# Fitting an antibody to a charged, helical face of a PIN domain protein

A surface rich in charged and polar side chains is comfortable in water. An antibody covering it has to replace the hydrogen bonds that water supplies, accommodate both signs of charge, and fit whatever nonpolar surface lies between them. That is the problem at this largely helical site on a ribonuclease PIN domain-containing protein from Methanosarcinales.

Target sequence: MKYYIADSAVFIMDGFKNINYSSFITVASVTEELKSDEAVMRYDIARENGIIVEVPEPDKRNSVIETARYTRDLNELSKADIDILAKALEYRDKENITLLTDDYAVQNVAELLKINIEPVAQKKIKDKLVWEKECIGCKKRFECGDTCPICGSKLKRKSKRKV

Starting antibody Fv: VH: QVQLVQSGAEVKKPGASVKVSCKGSGYTSTSFIMHWVRQAPGQRLEWIGEIFSLLRATKYNQKFKGRVTLTVDISASTAYMELSSLRSEDTAVYYCARAVYDEDKATGTEIWGQGTLVTVSS VL: DVVMTQSPLSLPVTPGEPASISCRSSQSLVDSNGNTELNWYLQKPGQSPQLLIYGVSNRASGVPDRFSGSGSGTDFTLKISRVEAEDVGVYYCMQLSKKSSTFGQGTKVEIK

A model of the two together, with the target as the first chain:
């Protein structure tokens, strides 16, 4: 039986209607990332329709943290990201699971941990994505940073196709 | 309480090899990055290399390339540093060290072994 | 390899006074993700090194708030707002941002 480990993107995106949530697993900390009323509503509906909500084992959290330190992705991972990866690691060898995520840093760590992944918004992507950041004000793109050097607005992470 | 306990002092002749052990206790995680550092008498700290236990991936200081081998025995919670073709310049105290993070990654520290004196003399 | 240069190499201090230690790298320590892995250690006489500061400015668990780290790129500073007698020893900066990690020469802090 195939299970899906769902990060917050599953609830943020309007792409998972009419599915059997009883084969889905998520973590309690995901709620910290649900900002819109629509995302919270989708999470509540999933809860009512049988989604499994768990807390990961400390040992698996530590394995994820150390792997992310090794890849230099640790600062890019939220608490929920770490918990989702840890939960997927718990099930990796016990069940047929797939981690549903669009987060590039989560995908990088999952690949090293040999966790099957699938993009939430897109079909499985085999090529690595090149990370970019985009200014919310002027829309110019940069490789890194938190503040646009041109207009001073914040930079948000954007993914793009492999260069 | 997490602890790192190293093997005892060793006296070696030039050209020999030494293998220092570093045993961890007091934690449940088998995934760690172990650093090895040495300090010759009156000298600064010198990084030897590191090993990530989960992937057995290593990084070495190029100064020691070909002479140092880092390994782990995960079931024994023990890391090893082997240094071959010893020279008098290799006389030093050898340390193992690893990071310890709380579950929220908000605060961390490091634990260090007590040090192992390796003396290389003719 | 990245060379880490500390200044001063010897720092006699009077208890209660501030102290400042500089560490410079031969190249930028900003990695491809924008992170900087620079640590500060204290080695008290006869002891193993202990971590004071990690990632430029984060105090390790149990380290008093009189210790602070700052800096970016190639220039980094450890400050002790009020030196205490227990703060004597050799202070090292260490970069972990590059392929091979390196320590500075050490700064010996001792009571005048």
């Amino acid at each position: 039986m195939k299970y899906y480990i769902a990060d917050s993107a599953v609830f943020i995106m309007d792409g998972f209607k009419n599915i059997n949530y009883s084969s889905f697993i998520t973590v309690a900390s995901v709620t910290e990332e649900l900002k819109s009323d629509e995302a919270v509503m989708r999470y509540d509906i999933a809860r009512e329709n049988g989604i499994i909500v768990e807390v990961p084992e400390p040992d698996k959290r530590n394995s994820v943290i150390e792997t992310a330190r090794y890849t230099r992705d640790l600062n890019e991972l939220s608490k929920a990201d770490i918990d989702i990866l840890a939960k997927a690691l718990e099930y990796r060898d016990k069940e047929n699971i797939t981690l549903l995520t669009d987060d590039y840093a989560v995908q990088n760590v999952a690949e090293l941990l040999k966790i099957n992944i699938e993009p939430v918004a897109q079909k499985k992507i085999k090529d690595k994505l090149v990370w970019e950041k985009e200014c919310i004000g002027c829309k110019k793109r940069f490789e890194c940073g938190d503040t646009c050097p041109i207009c001073g607005s914040k930079l948000k992470r954007k993914s793009k196709r492999k260069v | 309480q997490v602890q790192l306990v190293q093997s005892g002092a060793e006296v070696k002749k030039p050209g020999a090899s030494v293998k220092v052990s570093c045993k961890g206790s007091g934690y449940t995680s088998t995934s760690f990055i172990m650093h090895w550092v040495r300090q010759a008498p009156g000298q600064r700290l010198e990084w030897i290399g590191e090993i990530f236990s989960l992937l057995r991936a290593t990084k070495y200081n190029q100064k020691f390339k070909g002479r140092v081998t880092l390994t782990v025995d995960i079931s024994a919670s023990t890391a090893y540093m082997e240094l071959s073709s010893l020279r008098s310049e290799d006389t030093a105290v050898y340390y193992c060290a690893r990071a310890v993070y709380d579950e929220d990654k908000a605060t961390g520290t490091e634990i260090w072994g007590q040090g192992t004196l390796v003396t290389v003399s003719s | 390899d990245v060379v880490m240069t500390q200044s001063p190499l010897s720092l006699p201090v009077t208890p209660g006074e501030p102290a400042s230690i500089s560490c410079r790298s031969s190249q930028s320590l900003v990695d491809s993700n924008g992170n900087t892995e620079l640590n500060w250690y204290l080695q008290k006489p006869g002891q193993s090194p202990q971590l004071l500061i990690y990632g430029v400015s984060n105090r390790a668990s149990g380290v008093p708030d009189r210790f602070s780290g700052s800096g970016s790129g190639t220039d980094f500073t450890l400050k002790i707002s009020r030196v205490e007698a227990e703060d004597v020893g050799v202070y090292y900066c260490m970069q972990l941002s590059k392929k091979s990690s390196t320590f500075g020469q050490g700064t010996k802090v001792e009571i005048k």

Every structure and binding outcome here comes from computation rather than measurement. Antibody residues are marked HC (heavy chain) or LC (light chain), and unmarked residues belong to the target. Numbering is sequential along each chain. Each mutant is built on, and compared with, the baseline, meaning the best design so far.

## HC Gly108Glu

HC Gly108, in CDR-H3, becomes glutamate. The starting design cannot be placed reliably on the target, so the glycine has no assignable contacts.

The modelled interaction gets much stronger, and this mutant becomes the baseline. HC Glu108 forms a salt bridge with Arg69. That pairing probably helps locate the loop, and replacing glycine may also limit its flexibility.

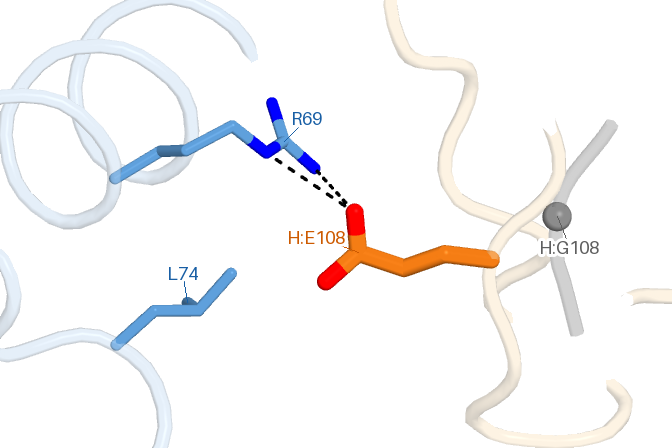
HC Gly108Glu beside Arg69 and Leu74, with the old residue in gray, the new side chain in orange and target residues in blue. The close-ups each come from a single predicted structure, whose polar contacts are dashed; the text counts only contacts that most of the models share.

## HC Leu54Ser and LC Ser97Tyr

HC Leu54 in CDR-H2, which grazes Ser63, Thr67 and Leu113, becomes serine. LC Ser97 in CDR-L3, just within reach of Arg72, becomes tyrosine.

The pair is predicted to be harmless but no help, so the baseline stays. HC Ser54 has no lasting contact, and LC Tyr97 only brushes Arg72. Salt bridges appear from HC Arg98 to Glu66 and from LC Glu37 to Arg72, while HC Ser31 loses its hydrogen bond to Ser63. These shifts may offset one another.

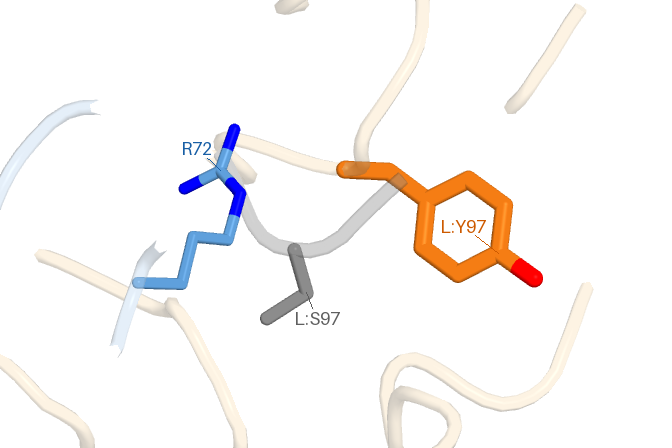
LC Ser97Tyr beside Arg72.

## LC Asn35Trp and LC Leu96Asp

Tryptophan replaces LC Asn35 in CDR-L1, which lightly contacts Arg72, Asn75 and Glu76. Aspartate replaces LC Leu96 in CDR-L3, which has a backbone hydrogen bond to Arg72.

Predicted binding is about the same, and neither change is kept. LC Trp35 rests against Asn75 and Glu76, hydrogen bonding to the latter, while LC Asp96 keeps the backbone bond and adds a salt bridge to Arg72. Hydrogen bonds also join HC Ser29 to Asp59 and LC Glu37 to Asn75. The added contacts may merely repay the cost of stripping water from polar groups.

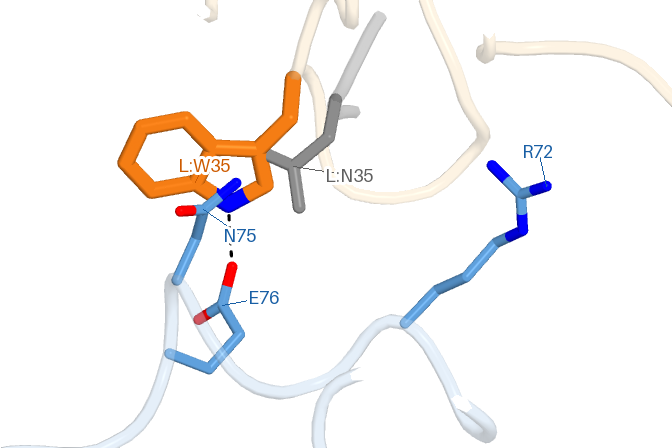
LC Asn35Trp with Arg72, Asn75 and Glu76.

## HC Lys59Phe

HC Lys59 in CDR-H2 holds its positive charge close to that of Arg72. Phenylalanine puts a neutral ring in its place.

This mutant is predicted to bind far worse and is set aside. It has no reliable bound arrangement, and the contacts do not explain why, since removing a like charge should ease repulsion. Perhaps the rigid ring cannot fit where a flexible lysine does.

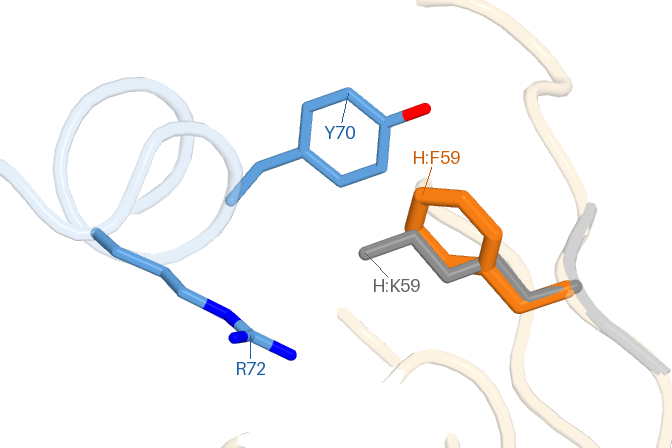
HC Lys59Phe laid onto the baseline pose, near Tyr70 and Arg72.

## HC Leu55Gly and HC Glu108Arg

HC Leu55 in CDR-H2, lying against Tyr70 and Leu112, becomes glycine. HC Glu108, the salt-bridge partner of Arg69, becomes arginine.

Together the changes are expected to reduce affinity sharply, and both are dropped. No dependable complex emerges. Glycine removes a hydrophobic side chain, and arginine would face another positive charge, so either could be responsible.

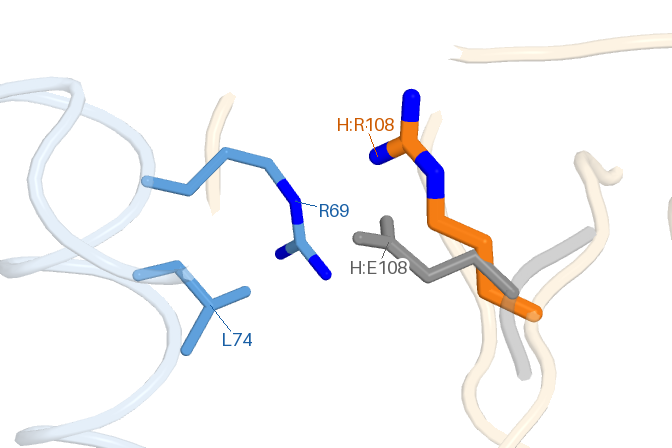
HC Glu108Arg laid onto the baseline pose, near Arg69 and Leu74.

## HC Ser31Thr and LC Ser97Ile

HC Ser31 in CDR-H1 sits against Ser63 and Glu66, with a hydrogen bond to Ser63 and a backbone hydrogen bond to Asn62. It becomes threonine, while LC Ser97, at the edge of Arg72, becomes isoleucine.

The combination is predicted to be helpful, and both changes enter the baseline. HC Thr31 preserves the serine's contacts, and LC Ile97 skims Arg72 and Lys139. Both new side chains are beta-branched and may steady their loops or bury a little more nonpolar surface, but their contributions cannot be separated.

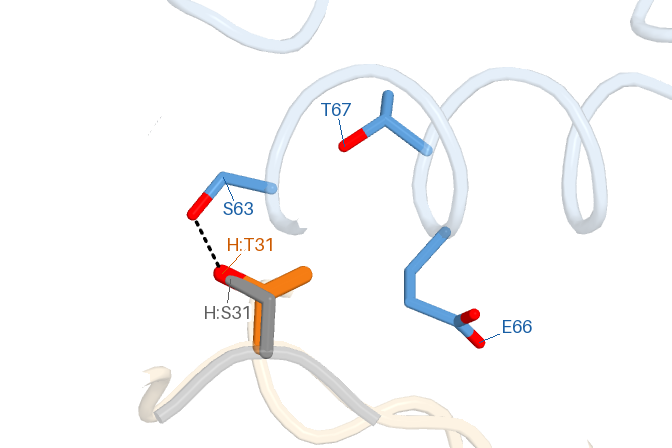
HC Ser31Thr with Ser63, Glu66 and Thr67, the old binder laid onto the new pose.

## HC Ser29His

Histidine replaces HC Ser29, a CDR-H1 residue that rests against Asn62 and hydrogen bonds to it.

The modelled interaction holds steady, and the baseline keeps serine. HC His29 finds no consistent partner, and LC Asn35 loses its packing against Asn75. The serine's bond apparently contributes little, perhaps because water can replace it.

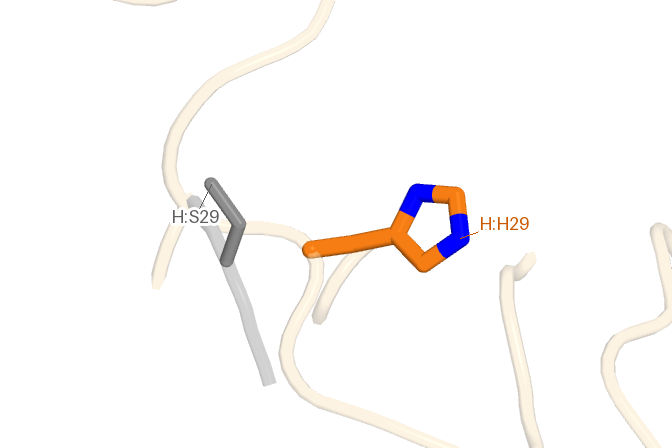
HC Ser29His, the old binder laid onto the new pose, with no target residue close enough to draw.

## HC Phe52Ile and LC Asn35Gln

HC Phe52 in CDR-H2 presses against Thr67 and Tyr70, and LC Asn35 against Asn75. They become isoleucine and glutamine, respectively.

Much worse binding is predicted, leaving the baseline in place. The mutant cannot be positioned with confidence. Since LC position 35 has already accepted tryptophan, loss of the flat aromatic ring is the likelier cause, though it is not isolated here.

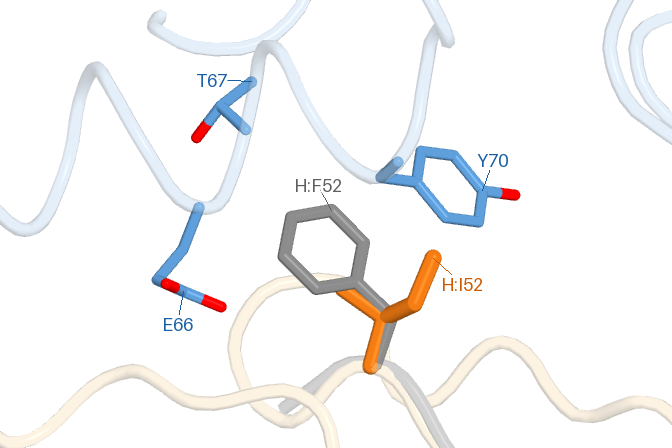
HC Phe52Ile laid onto the baseline pose, with Glu66, Thr67 and Tyr70.

## HC Ile33Gly and LC Lys99Tyr

HC Ile33 in CDR-H1, nestled against Arg69 and Tyr70, becomes glycine. LC Lys99 in CDR-L3, which has no regular target partner, becomes tyrosine.

The modelled interaction gets far weaker, and neither change is retained. HC Gly33 only grazes Glu66, LC Tyr99 just reaches Gly137, and LC Asn35 no longer sits snugly against Asn75. Removing the isoleucine plausibly leaves a gap over the helix, although the tyrosine may contribute too.

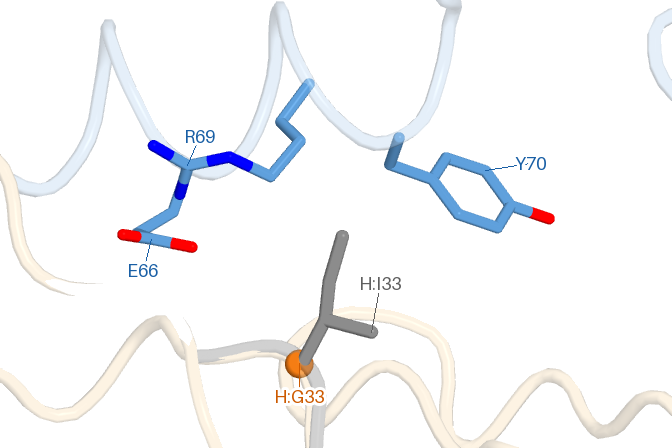
HC Ile33Gly with Glu66, Arg69 and Tyr70.

## HC Phe52Leu and HC Glu108Gln

Leucine replaces HC Phe52, the ring against Thr67 and Tyr70. Glutamine replaces HC Glu108, the acid paired with Arg69.

This pair is predicted to be very harmful and is discarded. No trustworthy pose remains to inspect. Leucine lacks the ring's broad face, and glutamine has glutamate's shape without its charge, so packing and electrostatics may both suffer.

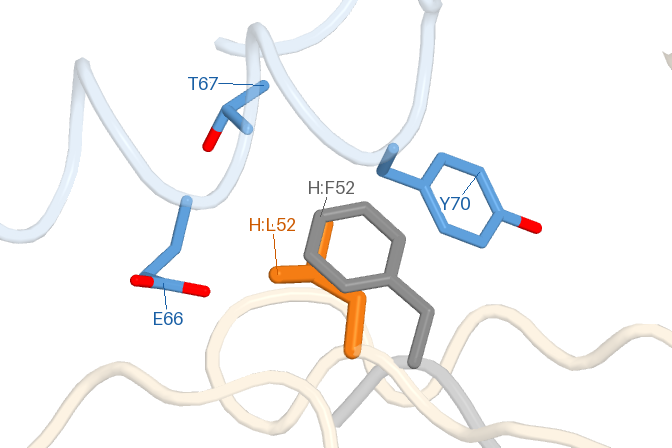
HC Phe52Leu with Glu66, Thr67 and Tyr70.

## HC Ala57Leu and LC Leu96Glu

HC Ala57 in CDR-H2, tucked against Tyr70, grows to leucine. LC Leu96, with its backbone hydrogen bond to Arg72, becomes glutamate.

A large drop in affinity is expected, so the baseline stands. Both new residues keep the old contacts, but HC Leu55 loses its packing with Tyr70. The larger HC Leu57 may crowd this neighbour aside. The earlier tolerance of aspartate at LC position 96 supports that reading without proving it.

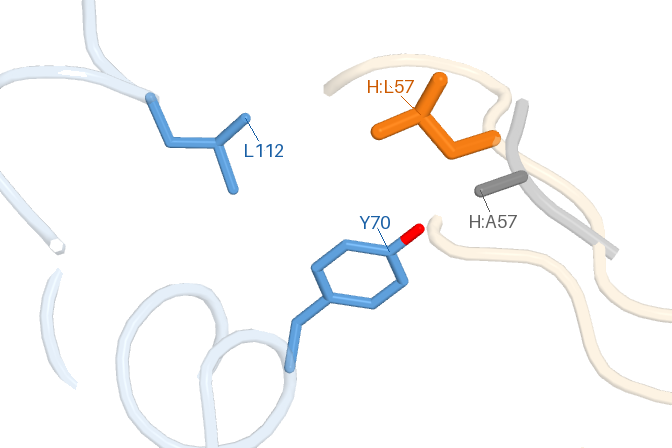
HC Ala57Leu with Tyr70 and Leu112.

## HC Ser29Asn and HC Ile33Pro

Within CDR-H1, asparagine replaces HC Ser29, which hydrogen bonds to Asn62, and proline replaces HC Ile33, which lies against Arg69 and Tyr70.

The mutant is predicted to bind much worse and goes no further. Its placement on the target is unresolved. Proline restricts the backbone and removes an amide hydrogen, making it the stronger suspect, especially as HC position 29 tolerates histidine.

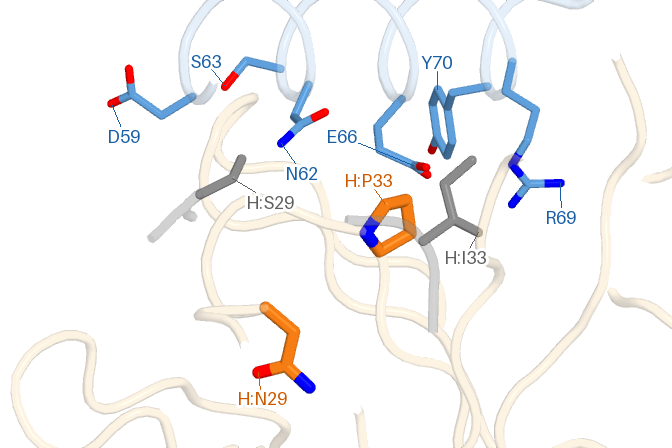
HC Ile33Pro and HC Ser29Asn with Asp59, Asn62, Ser63, Glu66, Arg69 and Tyr70.

## HC Glu108Leu

HC Glu108, salt-bridged to Arg69, changes to leucine, which is similar in size but nonpolar.

The modelled interaction gets weaker, and glutamate stays. HC Leu108 makes only glancing contact with Arg69. HC Tyr101 gains packing with Leu74 and HC Glu103 with Ile65, but HC Leu55 and HC Ala57 lose theirs with Tyr70, as does HC Ala99 with Arg69. Losing the bridge, accommodating leucine, or both, seems to shift the antibody on the helix.

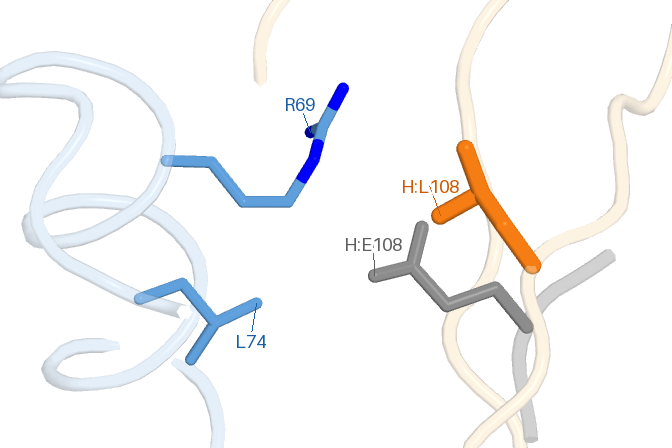
HC Glu108Leu with Arg69 and Leu74.

## HC Glu103Val and HC Glu108Thr

In CDR-H3, HC Glu103 forms a salt bridge with Arg61, as HC Glu108 does with Arg69. They become valine and threonine, respectively.

These changes are expected to enhance affinity, and both join the baseline. HC Val103 settles against Arg61, Ile65, Lys79 and Ile82, while HC Thr108 only brushes Arg69. HC Ile33 gains a backbone hydrogen bond to Glu66, HC Arg98 hydrogen bonds to Asn62, and HC Tyr101 meets Leu74.

Valine probably suits a patch formed by the isoleucines and the hydrocarbon stems of arginine and lysine. Neither change is tested alone, but the Arg69 salt bridge is evidently dispensable in this setting.

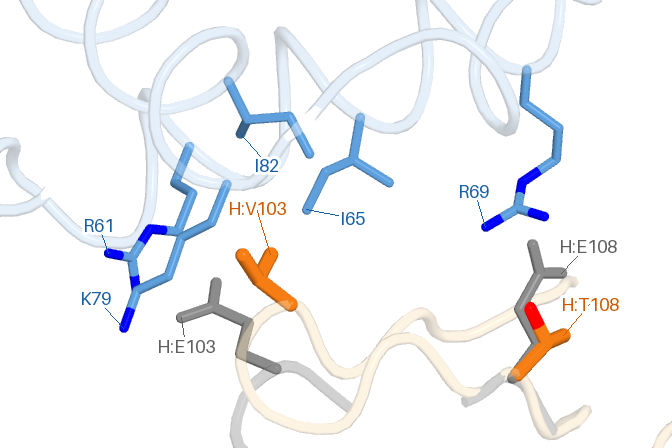
HC Glu103Val and HC Glu108Thr with Arg61, Ile65, Arg69, Lys79 and Ile82, the old binder laid onto the new pose.

## HC Phe52Leu and LC Ser32Gly

HC Phe52, now against Glu66, Thr67 and Tyr70, becomes leucine. LC Ser32 in CDR-L1, which hydrogen bonds to Glu134 and Lys158, becomes glycine.

Predicted binding is far worse, and the baseline is unchanged. HC Leu52 reaches Glu66 and Tyr70 but loses Thr67, and LC Gly32 has no stable contact. HC Lys59 gains packing with Tyr70 as HC Leu55 loses it, and the hydrogen bonds from HC Ile33 to Glu66 and HC Arg98 to Asn62 disappear. Every mutant lacking the ring fares badly, which suggests it matters, though each carries a second change.

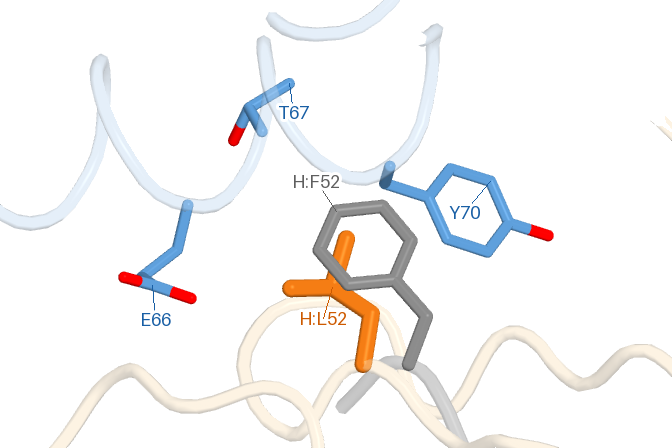
HC Phe52Leu beside Glu66, Thr67 and Tyr70.

## LC Asn35Asp and LC Ile97Leu

Aspartate replaces LC Asn35, now loosely touching Asn75 and Glu76. Leucine replaces LC Ile97, which skims Arg72, Gly137 and Lys139.

Little effect on affinity is expected, and the pair is not adopted. LC Asp35 grazes Asn75, LC Leu97 grazes Arg72 and Lys139, and HC Thr31 loses its packing with Glu66. Such peripheral positions probably have room for similarly sized residues.

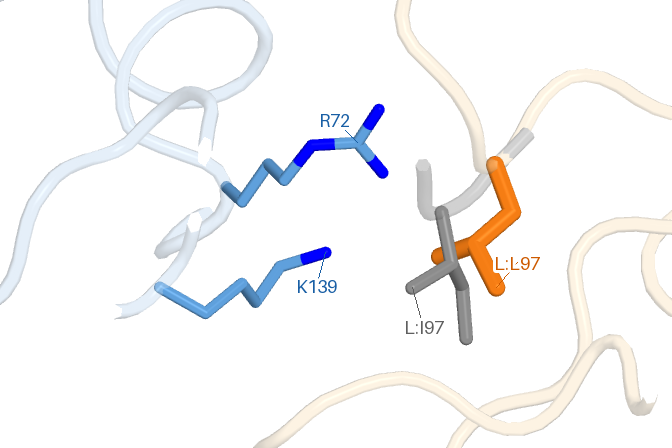
LC Ile97Leu with Arg72 and Lys139.

## LC Lys99Glu

LC Lys99, now in faint contact with Gly137, reverses its charge by becoming glutamate.

The change is predicted to be harmless, with no gain, so lysine stays. LC Glu99 keeps the faint contact. Elsewhere HC Tyr27 settles against Asn62 and HC Asp104 forms a salt bridge with Arg61. With no charged target partner at this position, the sign seems to matter little.

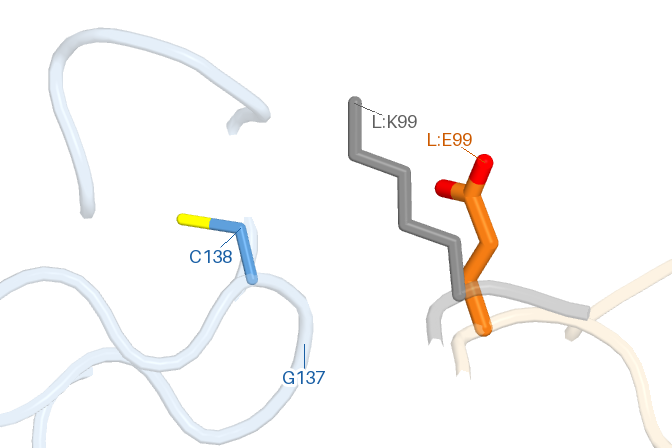
LC Lys99Glu with Gly137 and Cys138.

## The resulting design

The best design carries HC Ser31Thr, HC Glu103Val, HC Gly108Thr (by way of glutamate) and LC Ser97Ile. It is predicted to bind far better than the start, with a confidently modelled interface.

Its sequence: VH: QVQLVQSGAEVKKPGASVKVSCKGSGYTSTTFIMHWVRQAPGQRLEWIGEIFSLLRATKYNQKFKGRVTLTVDISASTAYMELSSLRSEDTAVYYCARAVYDVDKATTTEIWGQGTLVTVSS VL: DVVMTQSPLSLPVTPGEPASISCRSSQSLVDSNGNTELNWYLQKPGQSPQLLIYGVSNRASGVPDRFSGSGSGTDFTLKISRVEAEDVGVYYCMQLIKKSSTFGQGTKVEIK

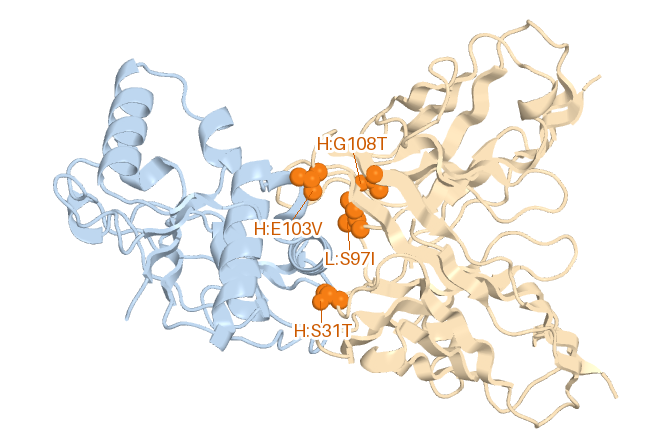
The whole final complex, with the target in pale blue, the binder in pale orange and side chains that differ from the start as orange spheres.

## What this target wants from a binder

The predictions favor close packing along the helical stretch from Arg61 to Tyr70. Around Tyr70, that means an aromatic ring at HC 52, aliphatic side chains at HC 33 and HC 55, and a small residue at HC 57. In CDR-H3, they favor HC Tyr101 against Ile65 and Leu74, and valine at HC 103 against Ile65 and Ile82, together with threonine at HC 108. While HC 103 is still glutamate, glutamate at HC 108 is preferred to glycine or leucine.

Polar contacts surround this core. A small hydroxyl residue at HC 31 bonds to Ser63, while HC Arg98, HC Asp104 and LC Asp31 pair with the opposite charges of Glu66, Lys79 and Lys139. LC Ser32 and LC Asn33 hydrogen bond to Lys158. HC 29, HC 54, LC 35, LC 97 and LC 99 each accept some variation.

The predictions argue against phenylalanine in place of HC Lys59. With less certainty, because the changes come in pairs, they also disfavor losing the HC 52 ring, glycine or proline at HC 33, glycine at HC 55 or LC 32, bulk at HC 57, and arginine at HC 108. Overall, they reward a snug fit on the helix more consistently than additional salt bridges.